# Changes at a Nanobody Interface with a TonB C-Terminal Domain

Target, TonB C-terminal domain-containing protein: MHLIDRIQPNYPPIARAVGVQGQVILRAIISRQGTIANLQVVSGHPMLVKAAVDAVKQWRYRPYVLNGQPVEVETQITVNFLLSGG

Starting design, a nanobody numbered sequentially along the chain shown: QVQLQESGGGLVQPGGSLRLSCAASGSTSGFLLMGWYRQPPGKQREWVATIYSNGRIFYADSVKGRFAISRDNAKNTVYLQMNDLKPEDTAVYYCNALDMDELSWGQGTQVTVSS

Predicted starting complex, target first:
Amino acid sequence: MHLIDRIQPNYPPIARAVGVQGQVILRAIISRQGTIANLQVVSGHPMLVKAAVDAVKQWRYRPYVLNGQPVEVETQITVNFLLSGG
Amino acid sequence: QVQLQESGGGLVQPGGSLRLSCAASGSTSGFLLMGWYRQPPGKQREWVATIYSNGRIFYADSVKGRFAISRDNAKNTVYLQMNDLKPEDTAVYYCNALDMDELSWGQGTQVTVSS
Repeated sequence: MHLIDRIQPNYPPIARAVGVQGQVILRAIISRQGTIANLQVVSGHPMLVKAAVDAVKQWRYRPYVLNGQPVEVETQITVNFLLSGG
Repeated sequence: QVQLQESGGGLVQPGGSLRLSCAASGSTSGFLLMGWYRQPPGKQREWVATIYSNGRIFYADSVKGRFAISRDNAKNTVYLQMNDLKPEDTAVYYCNALDMDELSWGQGTQVTVSS
């Protein structure tokens, strides 16, 4: 599956102020149209999750086609939050 | 649309316990997480505890072992059991809940731990 449109997350100011970094891992259902249909949080620091969700819900993928028909697919998405020097 | 109502705050002596509740209302379903933050006097709001829709729980180091978060998905309610309370736990406690669209906050409930 190929990501067509990727929106970068905004680093949450509170998380930056206290030095919170890391990965947010989401499980998504990619719709027949290539949009995000469902999200679940697999892991990630709570201060980072909203920023990751806000970005990922806007992402677009190339629809997956099976036997000439677009189908829903499940994928895992990793969003990284890194501070300068971290 | 989503509204959160905290309750259970109050005045307690050091070593005491309180149980906070936060009921979500509105037509929202599928909260990705619910949790608690607190704002001590003169300080910034700080994260306390979070429970994810898959049941995974995270705590701030300062409350780990003393606080327990839980949720009742049927009632869209999150709870914070606070044990062995200390003066530094004095704060306004806010619940929050995140769905696909936005993060919603309650109005806050005061917890005061004083001898």

Structures and outcomes alike were computed, not measured, so every statement about binding here is a prediction.

Trial 1. The change was T50V, in the second complementarity-determining region (CDR2) of the binder. Thr50 packed against the target's Pro46, at the start of a helix. With T50V in place, binding was predicted to fall relative to the incumbent, the best design so far, which here was the starting design. The incumbent was kept. The model gave no reliable placement for Val50, so the contacts did not explain the result. Valine is close to threonine in size but lacks its hydroxyl group.

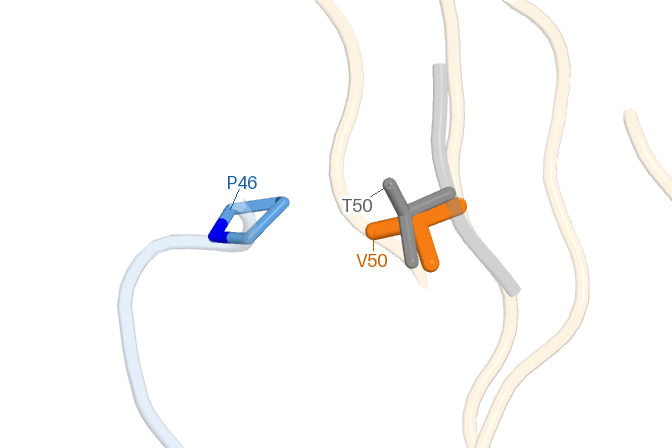
Close-up of T50V, with the old side chain in gray, the new one in orange and the target's Pro46 in blue. These views use one predicted model apiece and draw its polar contacts as dashes; the discussion ignores those that don't recur across predictions.

Trial 2. Two changes were made in the binder's CDR3, L98R and E102L. Leu98 packed on the target's Val49 and Lys50, neighbors on a helix, while Glu102 had no steady contact with the target. The L98R, E102L variant was predicted to engage the target less strongly than the incumbent did, and it was set aside. Neither new side chain was placed reliably. One possible reason is charge: the pair added a positive group and removed a negative one near the positively charged Lys50. The two effects could not be separated.

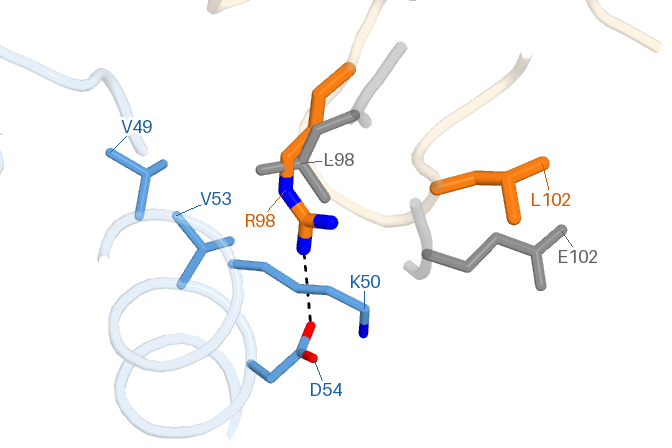
Close-up of L98R and E102L with the target's Val49, Lys50, Val53 and Asp54.

Trial 3. The changes were L33F in the binder's CDR1 and Y52L in its CDR2. Leu33 packed on the target's Val49. Tyr52 packed on the target's Val41 and Val49, and its side chain hydrogen-bonded to the backbone of the target's Gly44. After L33F and Y52L, the binder was expected to show a loss in affinity relative to the incumbent, which stayed in place. No dependable contacts could be read for Phe33 or Leu52. Leucine cannot form a side-chain hydrogen bond, so losing the link to Gly44 may have contributed, though the pairing left each change's share unknown.

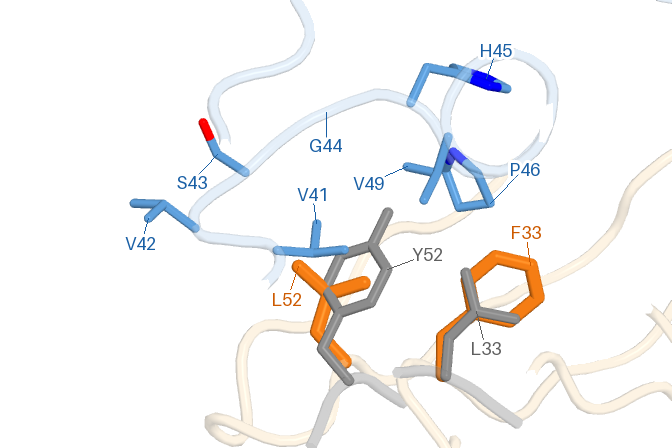
Close-up of L33F and Y52L with the target's Val41, Val42, Ser43, Gly44, His45, Pro46 and Val49.

Trial 4. The changes were R56M in CDR2 and D101E in CDR3. The side chain of Arg56 hydrogen-bonded to the backbone of the target's Val42 and packed on its Ser43. Asp101 used its own backbone, not its side chain, to hydrogen-bond to the target's Lys57. With R56M and D101E in place, binding was predicted to fall, and the incumbent was retained. The positions of both new side chains were uncertain. Methionine lacks arginine's charge and its hydrogen-bonding capacity, which may have cost the link to Val42, but D101E could also have played a part.

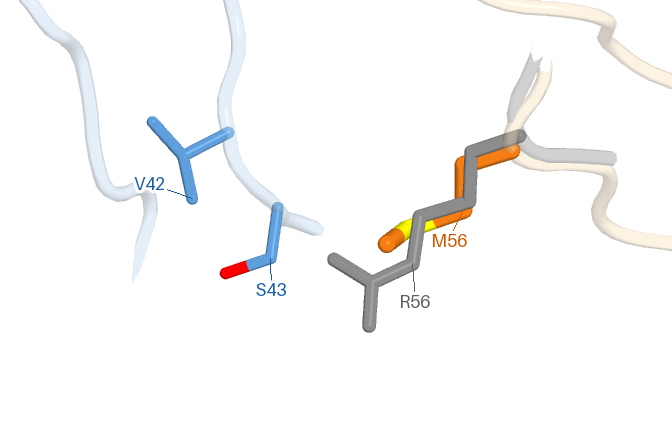
Close-up of R56M with the target's Val42 and Ser43.

Trial 5. The changes were F58W in CDR2 and L98S in CDR3. Phe58 packed on the target's Pro46, and Leu98 on its Val49 and Lys50. The F58W, L98S variant was predicted to engage the target less strongly than the incumbent did, so it was not carried forward. The model settled on no clear arrangement for either residue. Serine is smaller and more polar than leucine and probably offered less nonpolar surface to Val49. Whether tryptophan helped or hurt could not be told from this pair.

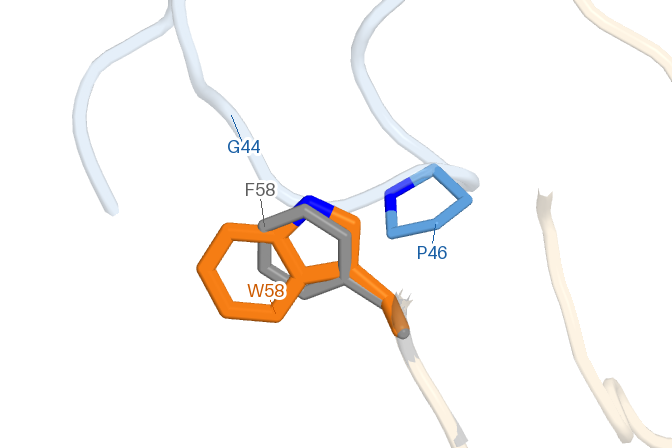
Close-up of F58W, with the variant laid onto the earlier design's pose, beside the target's Gly44 and Pro46.

Trial 6. The changes were M34T in CDR1 and T50V in CDR2. Met34 had no steady contact with the target, and Thr50 packed on the target's Pro46. After M34T and T50V, the binder was expected to show a gain in affinity over the incumbent, and the double variant became the new incumbent. Thr34 still made no steady contact, and Val50 packed on Pro46 just as threonine had. The contacts therefore did not explain the gain. Since T50V alone had ranked worse in trial 1, the benefit seemed to depend on Thr34, either by itself or in combination with Val50.

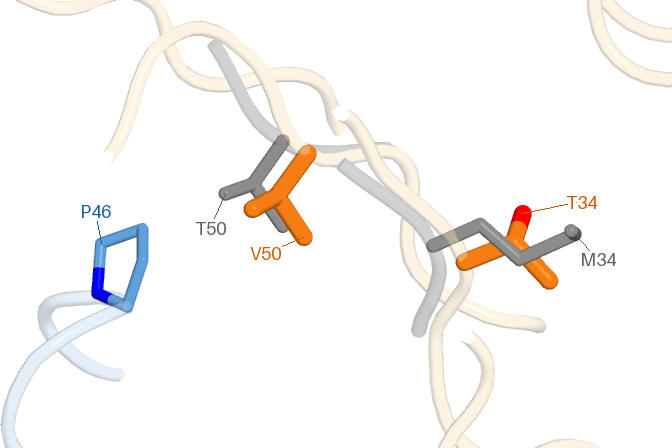
Close-up of M34T and T50V with the target's Pro46.

Trial 7. The change was F58Y in CDR2. Phe58 packed on the target's Pro46. With F58Y in place, binding was predicted to rise by a large margin, and the variant became the incumbent. Tyr58 kept the packing on Pro46, added packing on Gly44, and hydrogen-bonded through its side chain to the Gly44 backbone. The binder's Tyr52 and Arg56 both gained packing on the target's Ser43, while the backbone hydrogen bond from Asp101 to Lys57 was lost. The likely reason is tyrosine's hydroxyl group, which phenylalanine lacks: it added a polar link while the aromatic ring was retained.

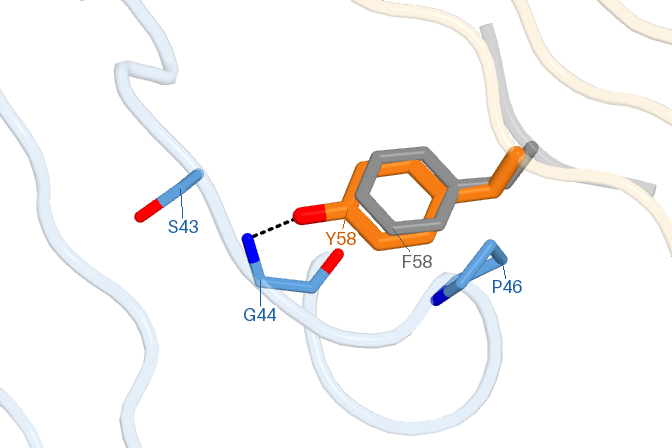
Close-up of F58Y with the target's Ser43, Gly44 and Pro46.

Trial 8. The change was V50T in CDR2, restoring the starting residue. Val50 packed on the target's Pro46. The V50T variant was predicted to engage the target less strongly than the incumbent did, and valine was kept. Thr50 still packed on Pro46. Nearby, the binder's Leu32 shifted its packing from the target's Leu39 to its Val41. These small differences did not clearly account for the loss. Taken with trials 1 and 6, the result suggested that the better residue at position 50 depended on the rest of the binder.

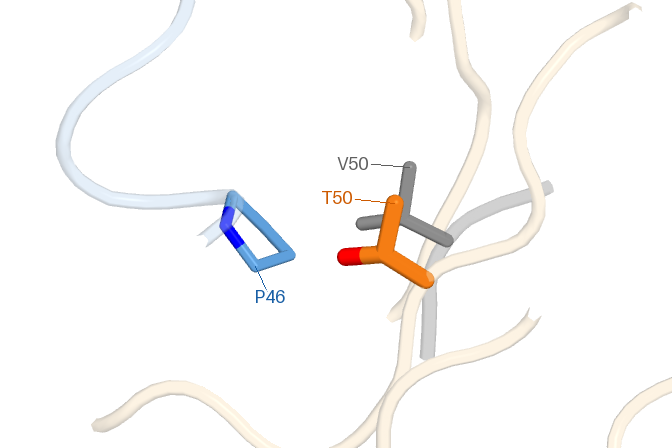
Close-up of V50T with the target's Pro46.

Trial 9. The change was N54W in CDR2. The side chain of Asn54 hydrogen-bonded to the backbone of the target's Val42, in a strand. After N54W, the binder was expected to show a large loss in affinity relative to the incumbent, which was left unchanged. Trp54 had no trustworthy placement. Tryptophan is far bulkier and less polar than asparagine, so it probably could not take over the small polar contact with Val42.

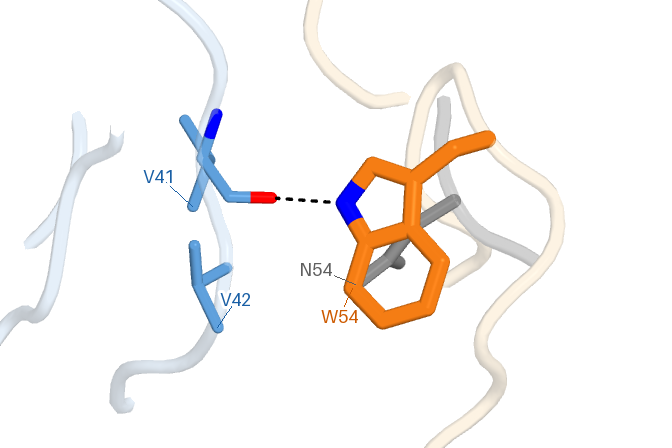
Close-up of N54W with the target's Val41 and Val42.

Trial 10. The changes were Y58A in CDR2 and D101E in CDR3. Tyr58 packed on the target's Gly44 and Pro46 and hydrogen-bonded to the Gly44 backbone, while Asp101 made only a slight contact with Lys57. With Y58A and D101E in place, binding was predicted to fall sharply, and the incumbent stood. Ala58 had no steady contact with the target, and Glu101 touched Lys57 as lightly as aspartate had. The binder's Tyr52 also lost its packing on Ser43 and Val49. Alanine has neither the ring nor the hydroxyl of tyrosine, which probably explains much of the loss, although D101E was not tested separately.

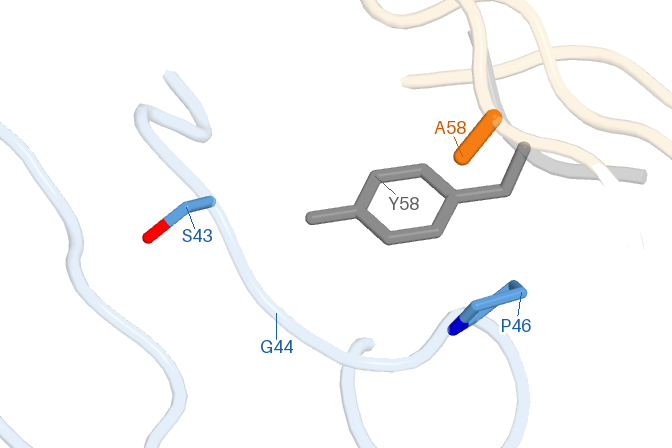
Close-up of Y58A with the target's Ser43, Gly44 and Pro46.

Trial 11. The changes were Y52F in CDR2 and M100S in CDR3. Tyr52 packed on the target's Val41, Ser43 and Val49, and its side chain hydrogen-bonded to the Gly44 backbone. Met100 packed on the target's Asn38 and Leu39, and its backbone hydrogen-bonded to Lys57. The Y52F, M100S variant was predicted to engage the target far less strongly than the incumbent did, and it was dropped. Neither replacement settled into a dependable pose. Phenylalanine lacks the hydroxyl, and serine is much smaller than methionine. Either loss could have mattered, and the trial did not divide the blame.

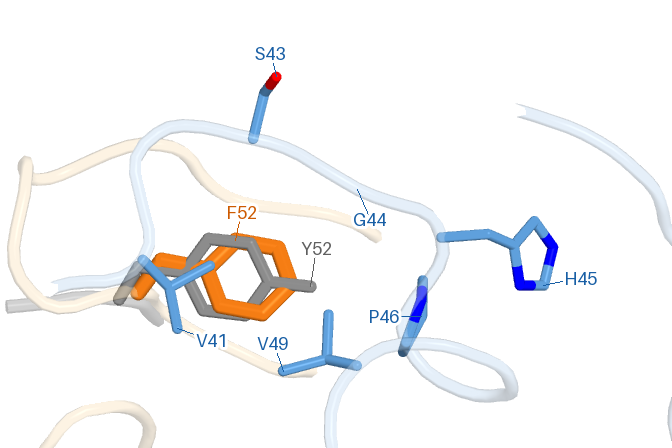
Close-up of Y52F with the target's Val41, Ser43, Gly44, His45, Pro46 and Val49.

Trial 12. The change was Y58L in CDR2. Tyr58 packed on the target's Gly44 and Pro46 and hydrogen-bonded to the Gly44 backbone. After Y58L, the binder was expected to show a loss in affinity relative to the incumbent, so tyrosine remained. Leu58 kept the packing on Pro46 but lost both contacts with Gly44. Tyr52 no longer packed on Ser43 or Val49, nor Arg56 on Ser43. Because leucine is nonpolar and has no hydroxyl, it could fill space against the proline but could not replace the hydrogen bond, a likely cause of the fall.

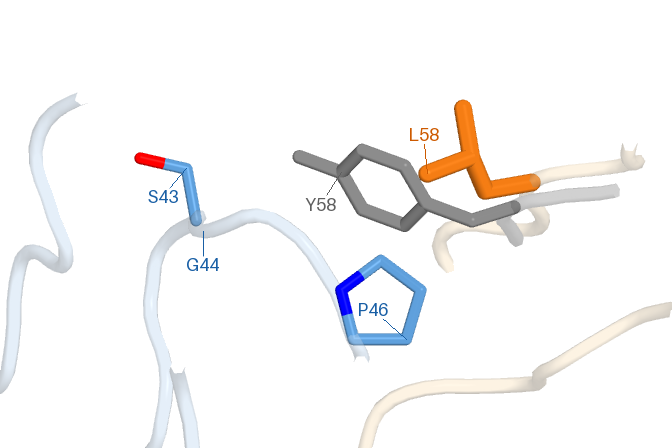
Close-up of Y58L with the target's Ser43, Gly44 and Pro46.

Trial 13. The changes were V50L and Y52S, both in CDR2. Val50 packed on the target's Pro46. Tyr52 packed on the target's Val41, Ser43 and Val49 and hydrogen-bonded to the Gly44 backbone. With V50L and Y52S in place, binding was predicted to fall sharply, and the incumbent was kept. Both new residues were poorly defined in the model. Serine retains a hydroxyl but has no aromatic ring, so it probably could not cover the two valines. The part played by Leu50 remained unknown.

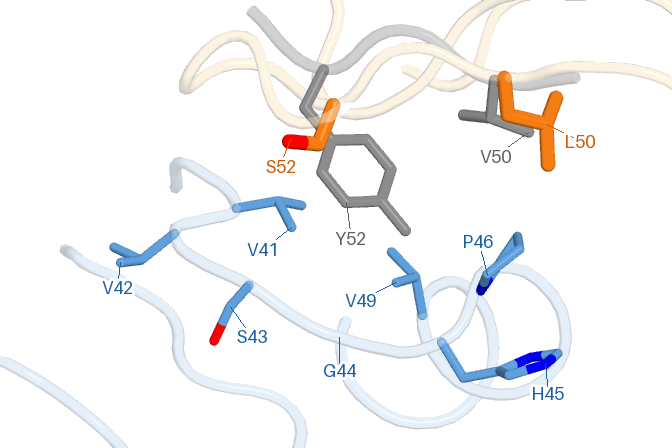
Close-up of V50L and Y52S with the target's Val41, Val42, Ser43, Gly44, His45, Pro46 and Val49.

Trial 14. The change was Y52H in CDR2. Tyr52 had the same contacts as in the previous trial: packing on the target's Val41, Ser43 and Val49, and a side-chain hydrogen bond to the Gly44 backbone. The Y52H variant was predicted to engage the target far less strongly than the incumbent did, and it went no further. His52 could not be placed with confidence. Histidine is aromatic but smaller and more polar than tyrosine, which may have suited the valines poorly. With no other change present, the loss could be assigned to position 52.

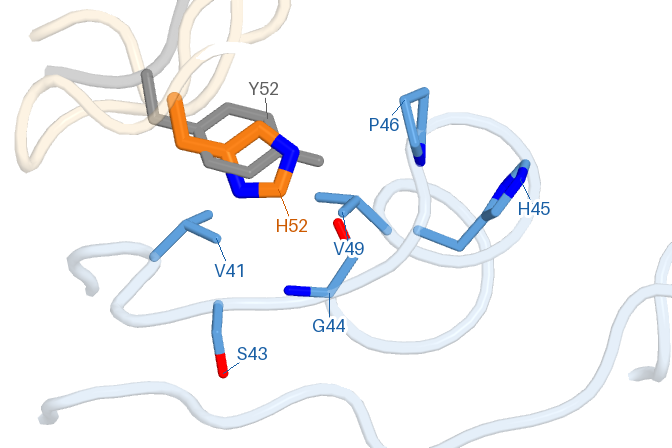
Close-up of Y52H with the target's Val41, Ser43, Gly44, His45, Pro46 and Val49.

Trial 15. The change was L103E in CDR3. Leu103 packed on the target's Lys50. After L103E, the binder was expected to show a gain in affinity over the incumbent, and the variant became the new incumbent. Glu103 also packed on Lys50. The likely reason is charge: glutamate is negative and lysine positive, so the same contact gained an attraction that leucine could not provide.

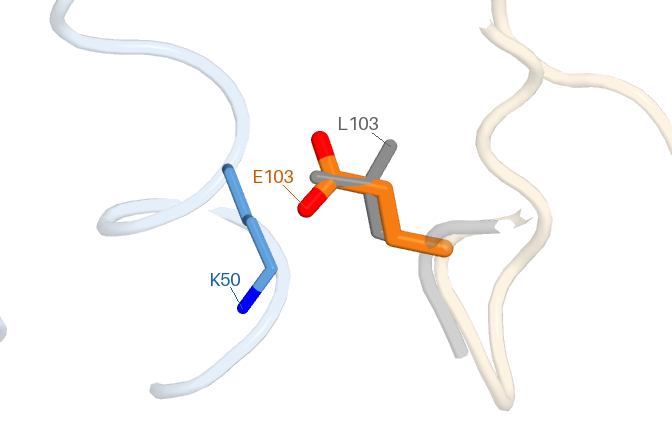
Close-up of L103E with the target's Lys50.

Trial 16. The changes were L33T in CDR1 and D99T in CDR3. Leu33 packed on the target's Val49, and Asp99 had no steady contact. With L33T and D99T in place, binding was predicted to rise, and the pair was carried forward in the new incumbent. Thr33 touched the target's Val41 and Val49 only lightly, and Thr99 made a similarly faint contact with Val53. Weaker packing at position 33 would not by itself suggest a gain, so the contacts left the result largely unexplained. The changes were never tried apart.

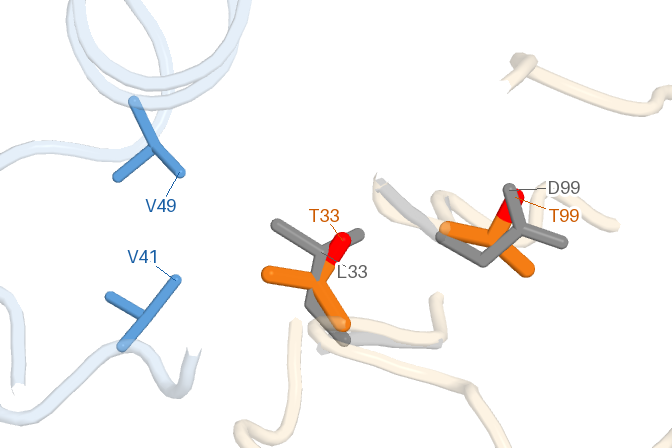
Close-up of L33T and D99T with the target's Val41 and Val49.

Trial 17. The changes were Y52W and Y58V, both in CDR2. Tyr52 packed on the target's Val41, Ser43 and Val49, Tyr58 packed on its Gly44 and Pro46, and both side chains hydrogen-bonded to the Gly44 backbone. The Y52W, Y58V variant was predicted to engage the target far less strongly than the incumbent did, and both tyrosines were kept. Trp52 packed on Val41, Gly44, Pro46 and Val49, and Val58 on Pro46, but both hydrogen bonds were gone. Leu32 also lost its packing on Val41, and Arg56 its packing on Ser43. Nonpolar contact probably could not make up for the missing polar links, though the separate costs were not resolved.

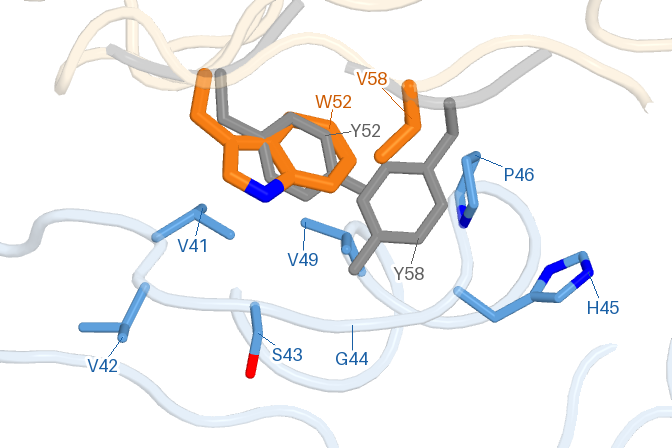
Close-up of Y52W and Y58V with the target's Val41, Val42, Ser43, Gly44, His45, Pro46 and Val49.

Trial 18. The changes were V50T in CDR2 and M100I in CDR3. Val50 packed on the target's Pro46. Met100 packed on the target's Ile36, Asn38, Leu39 and Lys57, and its backbone hydrogen-bonded to Lys57. After V50T and M100I, the binder was expected to show a large loss in affinity relative to the incumbent, which was retained. Thr50 still packed on Pro46. Ile100 kept the backbone hydrogen bond and the packing on Leu39 and Lys57, but not that on Ile36 or Asn38. Tyr52 exchanged packing on Val49 for packing on Pro46. Isoleucine's shorter side chain may have reached less of the target, but V50T shared in the result.

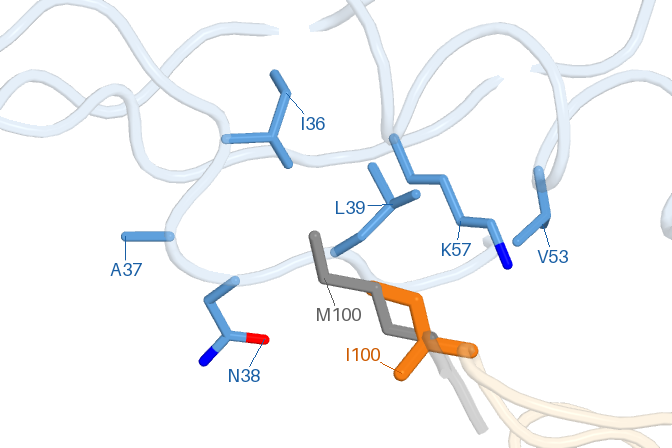
Close-up of M100I with the target's Ile36, Ala37, Asn38, Leu39, Val53 and Lys57.

The best design was therefore the incumbent from trial 16, carrying L33T, M34T, T50V, F58Y, D99T and L103E. It was predicted to bind far more strongly than the starting design, through a confidently modelled interface.

Final design: QVQLQESGGGLVQPGGSLRLSCAASGSTSGFLTTGWYRQPPGKQREWVAVIYSNGRIYYADSVKGRFAISRDNAKNTVYLQMNDLKPEDTAVYYCNALTMDEESWGQGTQVTVSS

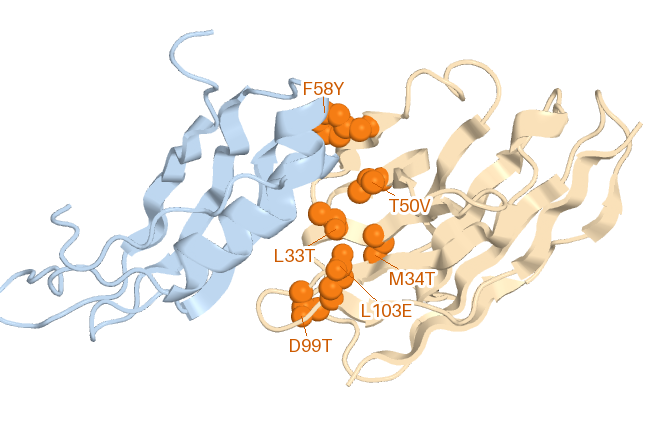
The whole final complex, with the target in pale blue, the binder in pale orange and the side chains that differ from the start shown as orange spheres.

What this target wants from a binder

The predictions favor a CDR2 that combines aromatic packing with hydrogen bonds to the target's exposed backbone. Tyrosine at 58 was the clearest case: it ranked far above phenylalanine and above leucine in single changes, pairing a ring against Pro46 with a hydrogen bond to Gly44. Tyrosine at 52 was also favored. All five replacements tried there ranked worse, though only histidine was tested alone. Asparagine at 54 suited the backbone of Val42, where bulky tryptophan was predicted to do badly. Arginine at 56 served the same stretch, but its one replacement came with a second change.

In CDR3, the predictions favor an acidic side chain at 103, facing Lys50. Methionine at 100 appeared to suit the patch around Leu39 and Lys57, and leucine at 98 the neighborhood of Lys50, but their replacements were tested only in pairs. Valine at 50 was favored once threonine stood at 34, not in the starting design. The gain from threonines at 33 and 99 belongs to the pair and remains unexplained. Trp47, which packed on His45, Pro46 and Met47, and Leu32, which packed on Val41 and Val53, were never varied, so their importance is untested.

The predictions advise against giving up the polar groups that reach Gly44 and Val42, even for side chains that pack well, and against forcing bulk into position 54. Adding positive charge near Lys50 also looks unpromising, though that rests on one paired trial.